# Pairing an antibody with an Rrf2 family transcriptional regulator

How does an antibody fit a surface where acids, lysines and hydrophobic side chains lie side by side? That is the problem at this site on an Rrf2 family transcriptional regulator, since a charge that attracts one residue may repel its neighbor.

The target sequence is: MFSKACKYAINAMTYIATLPKERDRVGLKEISKEINSPEAFTAKILQVLVKDHLLTSIKGPNGGFMMRGKSEEIFLGQIVEAIDGDVLFTGCALGLEHCNGHHPCAVHHKFKAIRDHLAGMLMTTSLKEVAFGINNGTNFLRS

The starting antibody Fv is: VH: QVQLVQSGAEVKKPGASVKVSCKAFGYNFLDGYMHWVRQAPGQGLEWVGWIKPEDGETNYAQKFQGRVTMTRDTSISTAYMELSRLRSDDTAVYYCARGPGDAKQLSIWGQGTMVTVSS VL: DIQMTQSPSSVSASVGDRVTIACRASESIRRLLNWYQQRPGKAPQLLIYAAILLHSGVPSRFSGSGSGTDFTLTINSLQPEDFATYYCQQYRDSSFTFGGGTKLEIK

This is the structural model for those sequences.
């Protein structure tokens, strides 16, 4: 369902959201190790998130990345759209790039209903909810 | 049922202050944000700001910075908006509104409080 | 600040018509847009969130489309209760911005 880049982006954002309040930033190497992704690939993902205003990049020898805003103000669907574009909102079950009422695929109306429920859940699930879950520390995306 | 119930209409003179209340029912008041939105007669909607009931953090529209104060009393699940140095163009219906949890869509609205500023 | 521009400011239509209302953002807000309906003397009611998703209980004759800067609200087969004012609202920024509204009037 999600691309590899999108899964790493969610994991990176979740990790940053779990950091104690005393930490105002985290470096590329630490993020790369935590999400188990090569540094070059991780750097590219993080820059997309910065460009989309989900992270702030701080330059310099003590630089790094920090959340732009609070984890309860960031929704999973925003991360998905930043990395994968509008596939979640306009994707087609049969692999057509865009499926709509003017050019419907064979299952357009049934698939649209399911896709819209998934999009709705992702657009109302905050990063805070994912990072801390009901059981906090026992429901990690990658453990 | 989730419900927001606001205080009654107010008539004020220019230069005075007004404090509108919004009492929440049927959900965890500490969860999410309470927004305030106003509407002058015959005009569109204008966002005033929000308060986070959990810790009292606020964010105000630039137009109202310095004149608005948002507070809450968590013991009675009530949010407040106070607007000072009132002017006639502050005449409006003031709504409180929220979404479920951290959601940014305002799915629940109070009934509105008419504030009239006239000399 | 992100400015939201709605057009038209008013539209006259008959029951059964299809109506389209436009909303344009001054810069990309991706899909972070809500639509509200306000009947005279009433509080606004949420219709659509995330540009295209219907709020619970909203009739299927309402639909939203668009992303980036250009958005539309479409009402198929207009009903008497749909004569109201419609507002778009961006939430990409921590400060919200509403469009100026579109009044839908009976022809």
């Amino acid at each position: 369902m999600f691309s590899k880049a999108c899964k790493y982006a969610i994991n990176a954002m979740t990790y940053i959201a779990t950091l104690p309040k005393e930490r105002d930033r985290v470096g590329l190497k630490e993020i790369s190790k935590e999400i188990n992704s090569p540094e070059a690939f991780t750097a590219k993902i993080l820059q997309v998130l910065v460009k989309d205003h989900l992270l702030t990049s701080i330059k310099g020898p003590n630089g790094g990345f920090m959340m732009r805003g609070k984890s309860e103000e960031i929704f999973l669907g925003q991360i998905v759209e930043a990395i994968d574009g509008d596939v979640l909102f306009t994707g087609c079950a049969l692999g057509l790039e865009h499926c709509n009422g003017h050019h419907p695929c064979a299952v357009h109306h049934k698939f649209k209903a399911i896709r819209d429920h998934l999009a709705g859940m992702l657009m109302t699930t905050s990063l805070k909810e994912v990072a801390f879950g009901i059981n906090n520390g026992t429901n990690f995306l990658r453990s | 049922q989730v419900q927001l119930v606001q205080s009654g209409a107010e008539v004020k003179k220019p230069g005075a202050s007004v404090k509108v209340s919004c009492k929440a029912f049927g959900y965890n008041f500490l969860d999410g944000y309470m927004h305030w939105v106003r509407q002058a007669p015959g005009q569109g909607l204008e966002w005033v700001g929000w308060i986070k009931p959990e810790d009292g953090e606020t964010n105000y529209a630039q137009k109202f910075q310095g004149r608005v104060t948002m507070t809450r009393d968590t013991s009675i699940s009530t949010a407040y908006m106070e607007l000072s140095r009132l002017r006639s163009d502050d005449t409006a219906v003031y709504y409180c509104a929220r979404g479920p949890g951290d959601a940014k869509q305002l799915s629940i609205w109070g009934q509105g409080t008419m504030v009239t500023v006239s000399s | 600040d992100i400015q939201m521009t709605q057009s038209p400011s008013s539209v006259s239509a008959s029951v059964g018509d299809r109506v389209t209302i436009a909303c344009r953002a001054s810069e990309s807000i991706r899909r972070l847009l809500n639509w509200y309906q306000q009947r005279p003397g009433k509080a606004p009611q949420l219709l659509i969130y995330a540009a295209i998703l219907l709020h619970s209980g909203v009739p299927s004759r309402f639909s939203g489309s668009g992303s980036g800067t250009d958005f539309t609200l479409t009402i198929n087969s207009l009903q008497p209760e749909d004569f109201a004012t419609y507002y778009c609202q961006q939430y990409r920024d921590s400060s919200f911005t509403f469009g100026g509204g579109t009044k839908l009037e009976i022809k």

Numbering is sequential along each chain. All structures and outcomes here are computed rather than measured. Each design is compared with the template, the best design so far.

## CDR-L2 and the charged contacts

Does heavy-chain D31S with light-chain I52T bind better or worse than the starting antibody?

Better, by prediction, and it becomes the template. Light-chain I52 rests against target F89; the smaller threonine only grazes that ring, and light-chain L53 now packs there. Light-chain L32 eases away from target Q78. Heavy-chain position 31 has no steady contact either way, so the source of the gain is unclear.

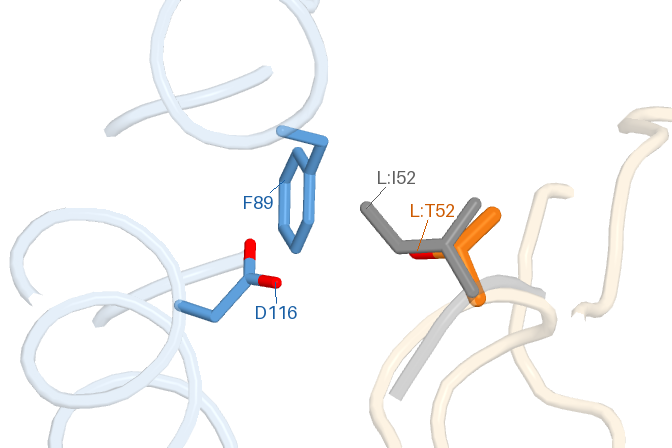
Light-chain I52T, with the old side chain gray, the new one orange, and target F89 and D116 blue. Each close-up shows one of several predicted models, with close polar atoms joined by dashes; the discussion ignores those that don't recur across predictions.

Does heavy-chain E54L with light-chain R31N send binding up, down or nowhere?

Far down, as modelled. Heavy-chain E54 forms a salt bridge with target K128, while light-chain R31 bridges to target E81 and lies against F89. The variant cannot be placed reliably, plausibly because both charge pairs are removed.

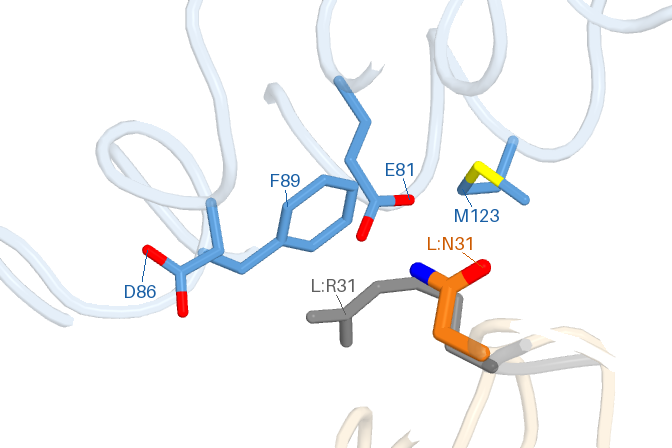
Light-chain R31N near target E81, D86 and F89.

Does heavy-chain E57Q with light-chain L32I hold the target more tightly?

Seemingly not; its predicted grip loosens. The neutral glutamine reduces a salt bridge with target K70 to a hydrogen bond, a likely cost. Light-chain position 32 remains a marginal contact, and heavy-chain D102 replaces heavy-chain K104 against target F75.

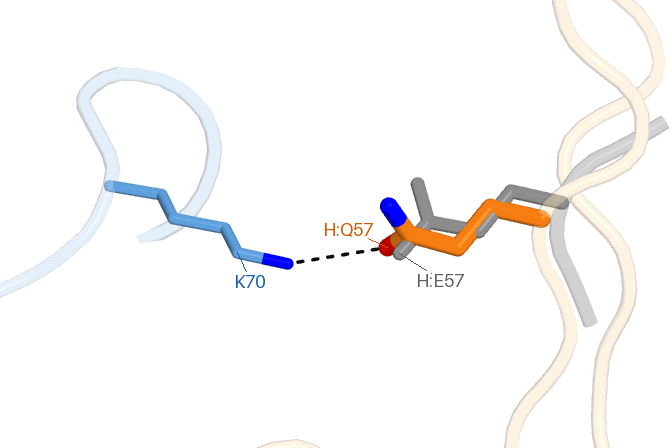
Heavy-chain E57Q beside target K70.

Is it fair to call heavy-chain Y33K/P100Y/S107A a better binder?

No, it is predicted to be about equal, so the template stays. Heavy-chain Y33 only brushes target E72 and E73, whereas lysine forms a salt bridge with E73. The other two positions make no steady contact, and light-chain L53 loses its packing on target F89, perhaps offsetting the new pair.

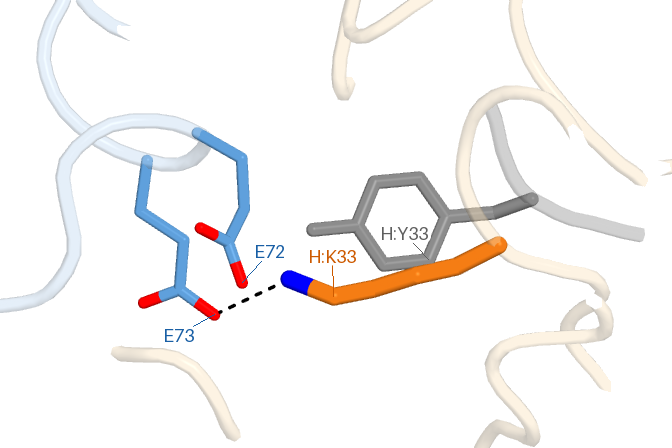
Heavy-chain Y33K beside target E72 and E73.

If the template acquires heavy-chain K104Q and light-chain R30K/Y49L, which way does binding move?

Upward, by prediction, and all three substitutions carry forward. Heavy-chain Q104 gives up a salt bridge to target E73 but stays against F75. Light-chain K30 preserves arginine's bonds to target D52, while light-chain L49 only skims target G120, where tyrosine packs. Light-chain R31 and S94 gain packing on target M123 and E73, respectively. No single substitution can take the credit.

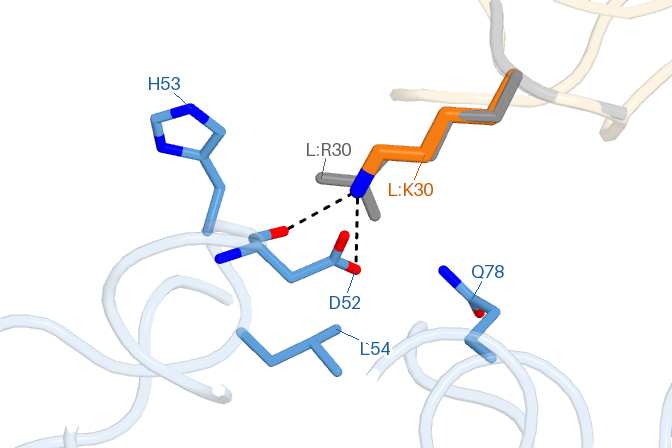
Light-chain R30K near target D52, H53 and Q78.

How does heavy-chain E54Y with light-chain S94R stack up against this template?

Roughly level in the model, and it is not kept. Tyrosine forfeits the salt bridge to target K128. Arginine adds one to target E73, where serine merely packs, but also approaches the positive target K70. Gains and losses may cancel.

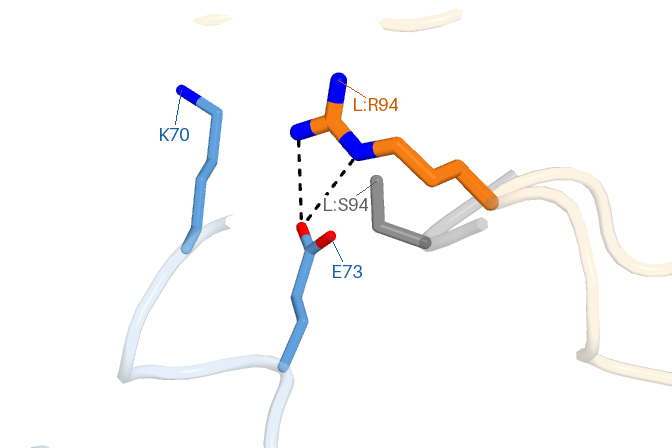
Light-chain S94R beside target K70 and E73.

## CDR-H3 and its neighboring loops

Is heavy-chain A103K with light-chain T52D a better or worse binder?

Far worse, by prediction. Heavy-chain A103 sits against target T124, and light-chain T52 lies at the edge of target F89. Charges may be poorly tolerated in these places, but there is no reliable structure of the variant to show it.

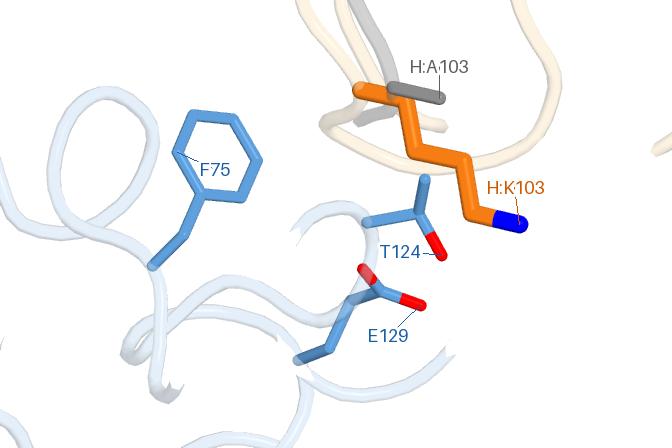
Heavy-chain A103K near target F75, T124 and E129.

Is binding up, down or flat with heavy-chain D102S/A103Q?

Sharply down, as computed. Heavy-chain D102 hydrogen-bonds to target S126 and, through a backbone contact, to E129. The new serine and glutamine bond to target E129 and T124, but the antibody shifts, losing the S126 bond and its salt bridges to target E72 and K128. The new bonds seem poor compensation.

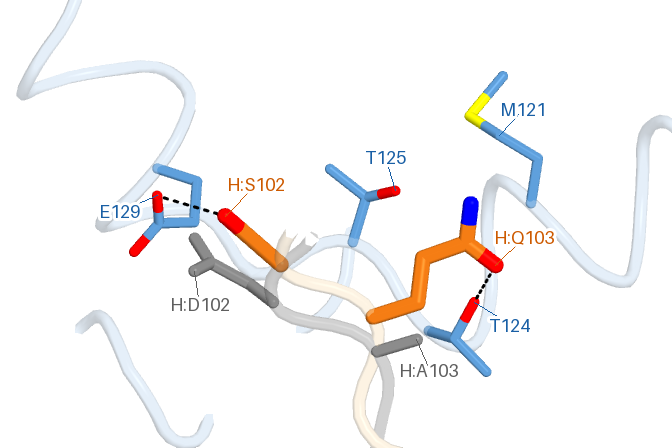
Heavy-chain D102S/A103Q near target T124 and E129, with the old binder laid onto the new pose.

Does heavy-chain Q105E with light-chain L53W grip more tightly?

Seemingly not; its modelled hold is far weaker. Heavy-chain Q105 hardly reaches the target, but light-chain L53 fits against target F89, D116 and A119. Tryptophan may be too bulky there, though the added charge could also matter, and no dependable pose emerges.

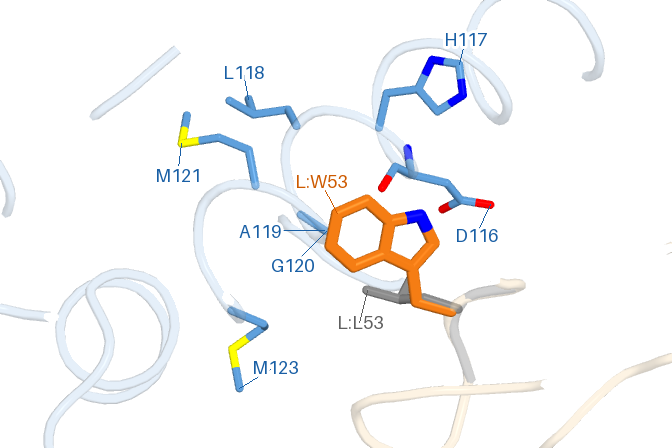
Light-chain L53W laid onto the earlier pose, near target D116, A119 and G120.

Can heavy-chain Q105F with light-chain R31H claim to beat the template?

No, it is predicted to bind far worse. Phenylalanine gains packing on target T124, which heavy-chain A103 loses. Histidine stays against target F89 but offers E81 a hydrogen bond instead of a salt bridge and no longer packs on M123. Being shorter and mostly neutral, it appears a poor stand-in for arginine.

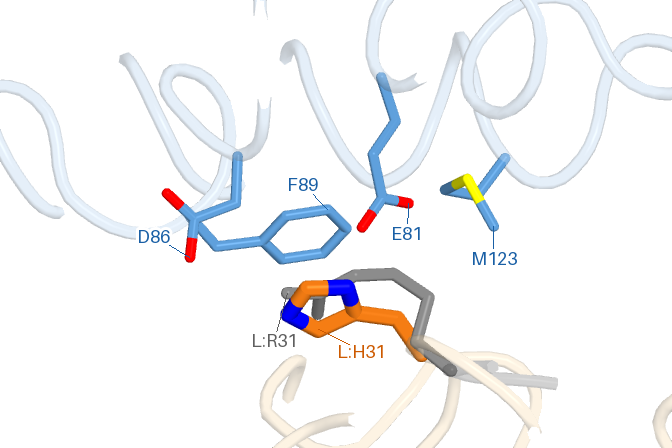
Light-chain R31H among target E81, F89 and M123.

Where would binding go if the template took on heavy-chain E57Q/D102S?

Steeply downward, the model suggests. Glutamine loses the salt bridge to target K70 and scarcely reaches it. Serine still hydrogen-bonds to target S126 and E129 but lacks aspartate's packing on S126. These losses may contribute, though they do not fully explain so large a drop.

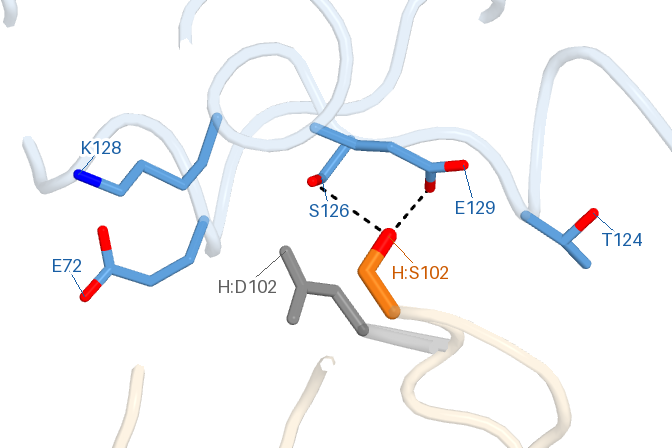
Heavy-chain D102S near target E72, S126 and E129.

## CDR-L1 and the heavy-chain loops

How does light-chain K30R/R31H compare with the template?

It falls behind in predicted binding. Arginine keeps the salt bridge to target D52 but loses lysine's hydrogen bond to its backbone. Histidine hydrogen-bonds to target E81 and D86, which apparently does not make up for the lost E81 salt bridge and M123 packing.

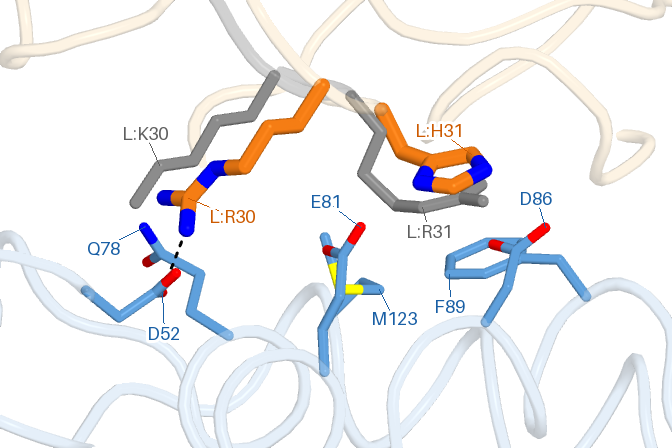
Light-chain K30R/R31H near target D52, E81 and D86.

Does heavy-chain K52H/D102H bind better or worse?

Much worse, as modelled. Heavy-chain K52 bridges to target E72, and heavy-chain D102 bonds to target S126; both histidines bond to target E129 instead. The antibody shifts, and heavy-chain E57 trades target K70 for K128. The original pair may help keep these loops aligned.

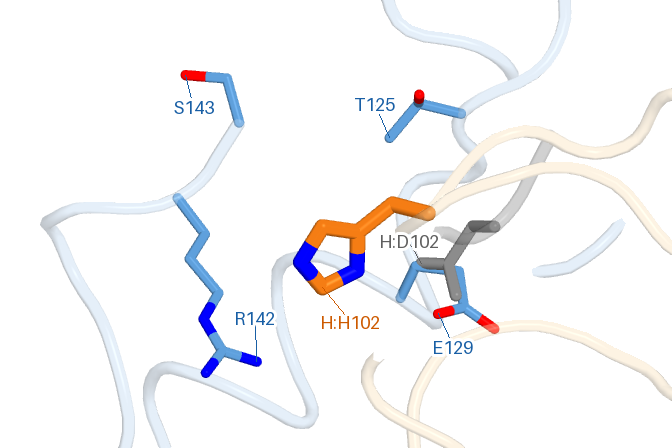
Heavy-chain D102H near target T125 and E129, with the old binder laid onto the new pose.

Does heavy-chain Y33K/P100Y move binding up, down or not at all?

Up, by prediction, and this becomes the template. Lysine again replaces tyrosine's glancing contact with a salt bridge to target E73, while light-chain S94 stops packing there. Heavy-chain position 100 still has no steady contact. The bridge is a plausible contributor, but these substitutions give no gain alongside heavy-chain S107A on an earlier template, so context seems to matter.

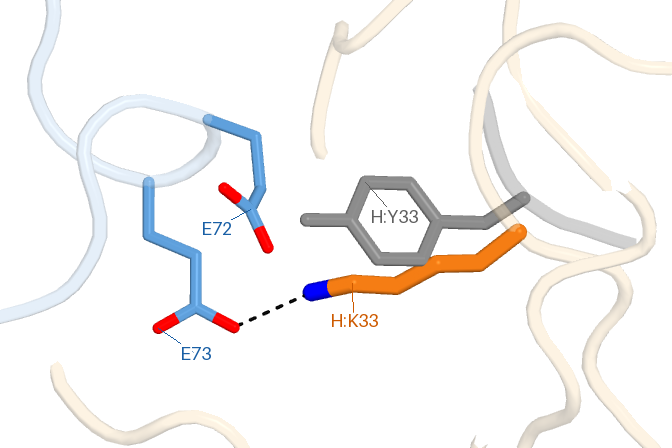
Heavy-chain Y33K with target E72 and E73.

Does heavy-chain D102W with light-chain R31P tighten the hold?

Seemingly not; the computed grip loosens greatly. Proline keeps none of arginine's contacts with target E81, F89 and M123. In a shifted pose, tryptophan lies against target F75, Q78 and M123 rather than aspartate's partners, S126 and E129, and the salt bridge to target K70 breaks. Broad new packing apparently cannot replace that network.

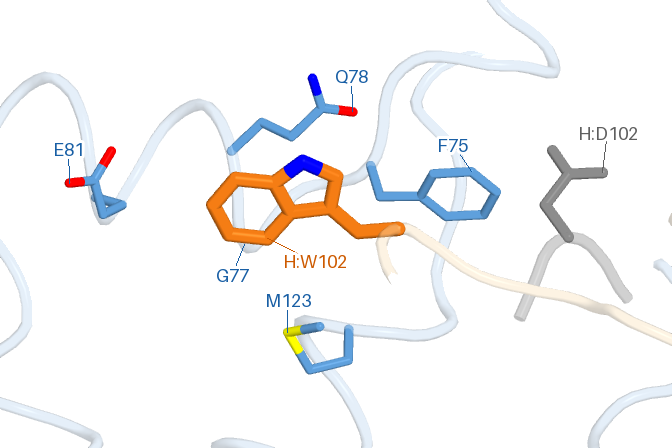
Heavy-chain D102W near target F75, Q78 and M123, with the old binder laid onto the new pose.

Should light-chain K30H/R31V/A50L count as an improvement?

No, it is expected to bind far worse. It removes the cations paired with target D52 and E81 and enlarges the alanine that rests on target M123. With no trustworthy pose, lost charge and possible crowding cannot be separated.

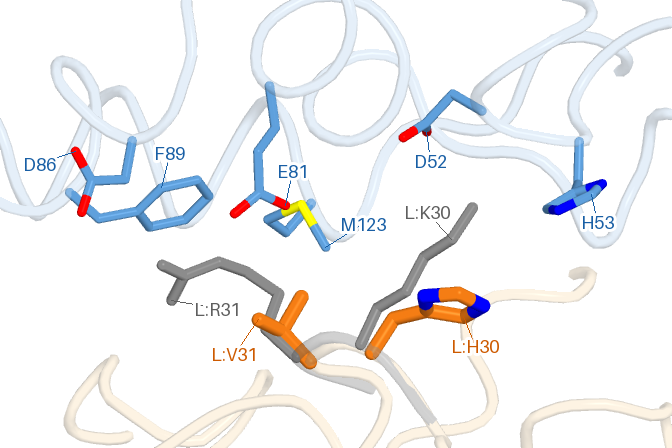
Light-chain K30H/R31V laid onto the earlier pose, near target D52, E81 and F89.

How does heavy-chain K52H with light-chain R31I/A50T fare against the template?

Far behind, by prediction. The salt-bridge partners of target E72 and E81 are both replaced, and a branched threonine succeeds the alanine beside target M123. The model finds no convincing placement, so the missing charges are only a likely cause.

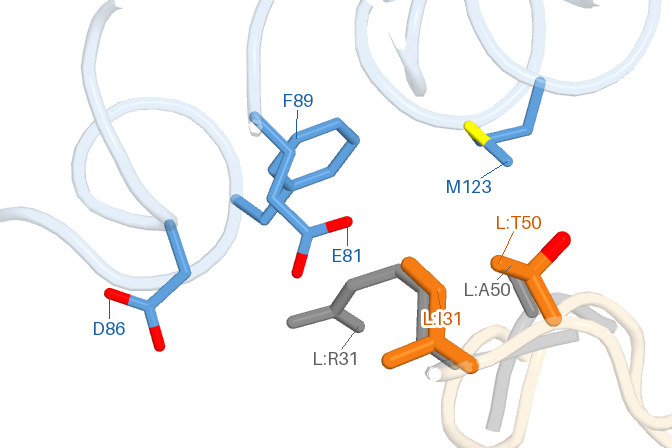
Light-chain R31I/A50T near target E81, F89 and M123.

## The whole interface

Which design comes out best?

It carries heavy-chain D31S/Y33K/P100Y/K104Q and light-chain R30K/Y49L/I52T. Its interface is confidently modelled, and it is predicted to bind far better than the start.

Its sequence is: VH: QVQLVQSGAEVKKPGASVKVSCKAFGYNFLSGKMHWVRQAPGQGLEWVGWIKPEDGETNYAQKFQGRVTMTRDTSISTAYMELSRLRSDDTAVYYCARGYGDAQQLSIWGQGTMVTVSS VL: DIQMTQSPSSVSASVGDRVTIACRASESIKRLLNWYQQRPGKAPQLLILAATLLHSGVPSRFSGSGSGTDFTLTINSLQPEDFATYYCQQYRDSSFTFGGGTKLEIK

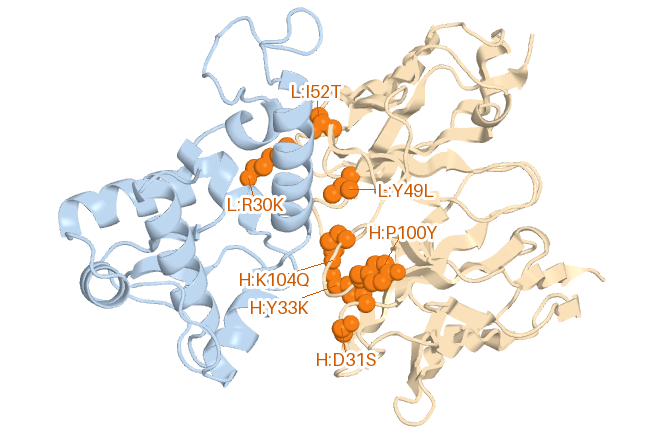
The final complex, with the target pale blue, the binder pale orange and side chains that differ from the start as orange spheres.

What does this target want from a binder?

The predictions favor matched charges around compact packing. On the light chain, that means a cation at position 30 for target D52 and arginine at 31, long enough to pair with target E81 while lying against F89 and M123. Every design replacing that arginine fares worse, although each has other substitutions too. Light-chain A50 and L53 supply modestly sized hydrophobic contacts.

On the heavy chain, the predictions favor lysines at 33 and 52 for target E73 and E72, and glutamate at 57 for target K70. Heavy-chain E54 pairs with target K128 but seems more negotiable. Heavy-chain D102, A103 and Q104 provide a hydrogen-bonding aspartate for target S126, a small side chain for target T124 and neutral packing for target F75.

The predictions argue against removing several charge pairs together, or adding bulk at heavy-chain 102 and 103 or light-chain 50 and 53. In these models, new contacts do not pay off when the antibody shifts out of its established pose.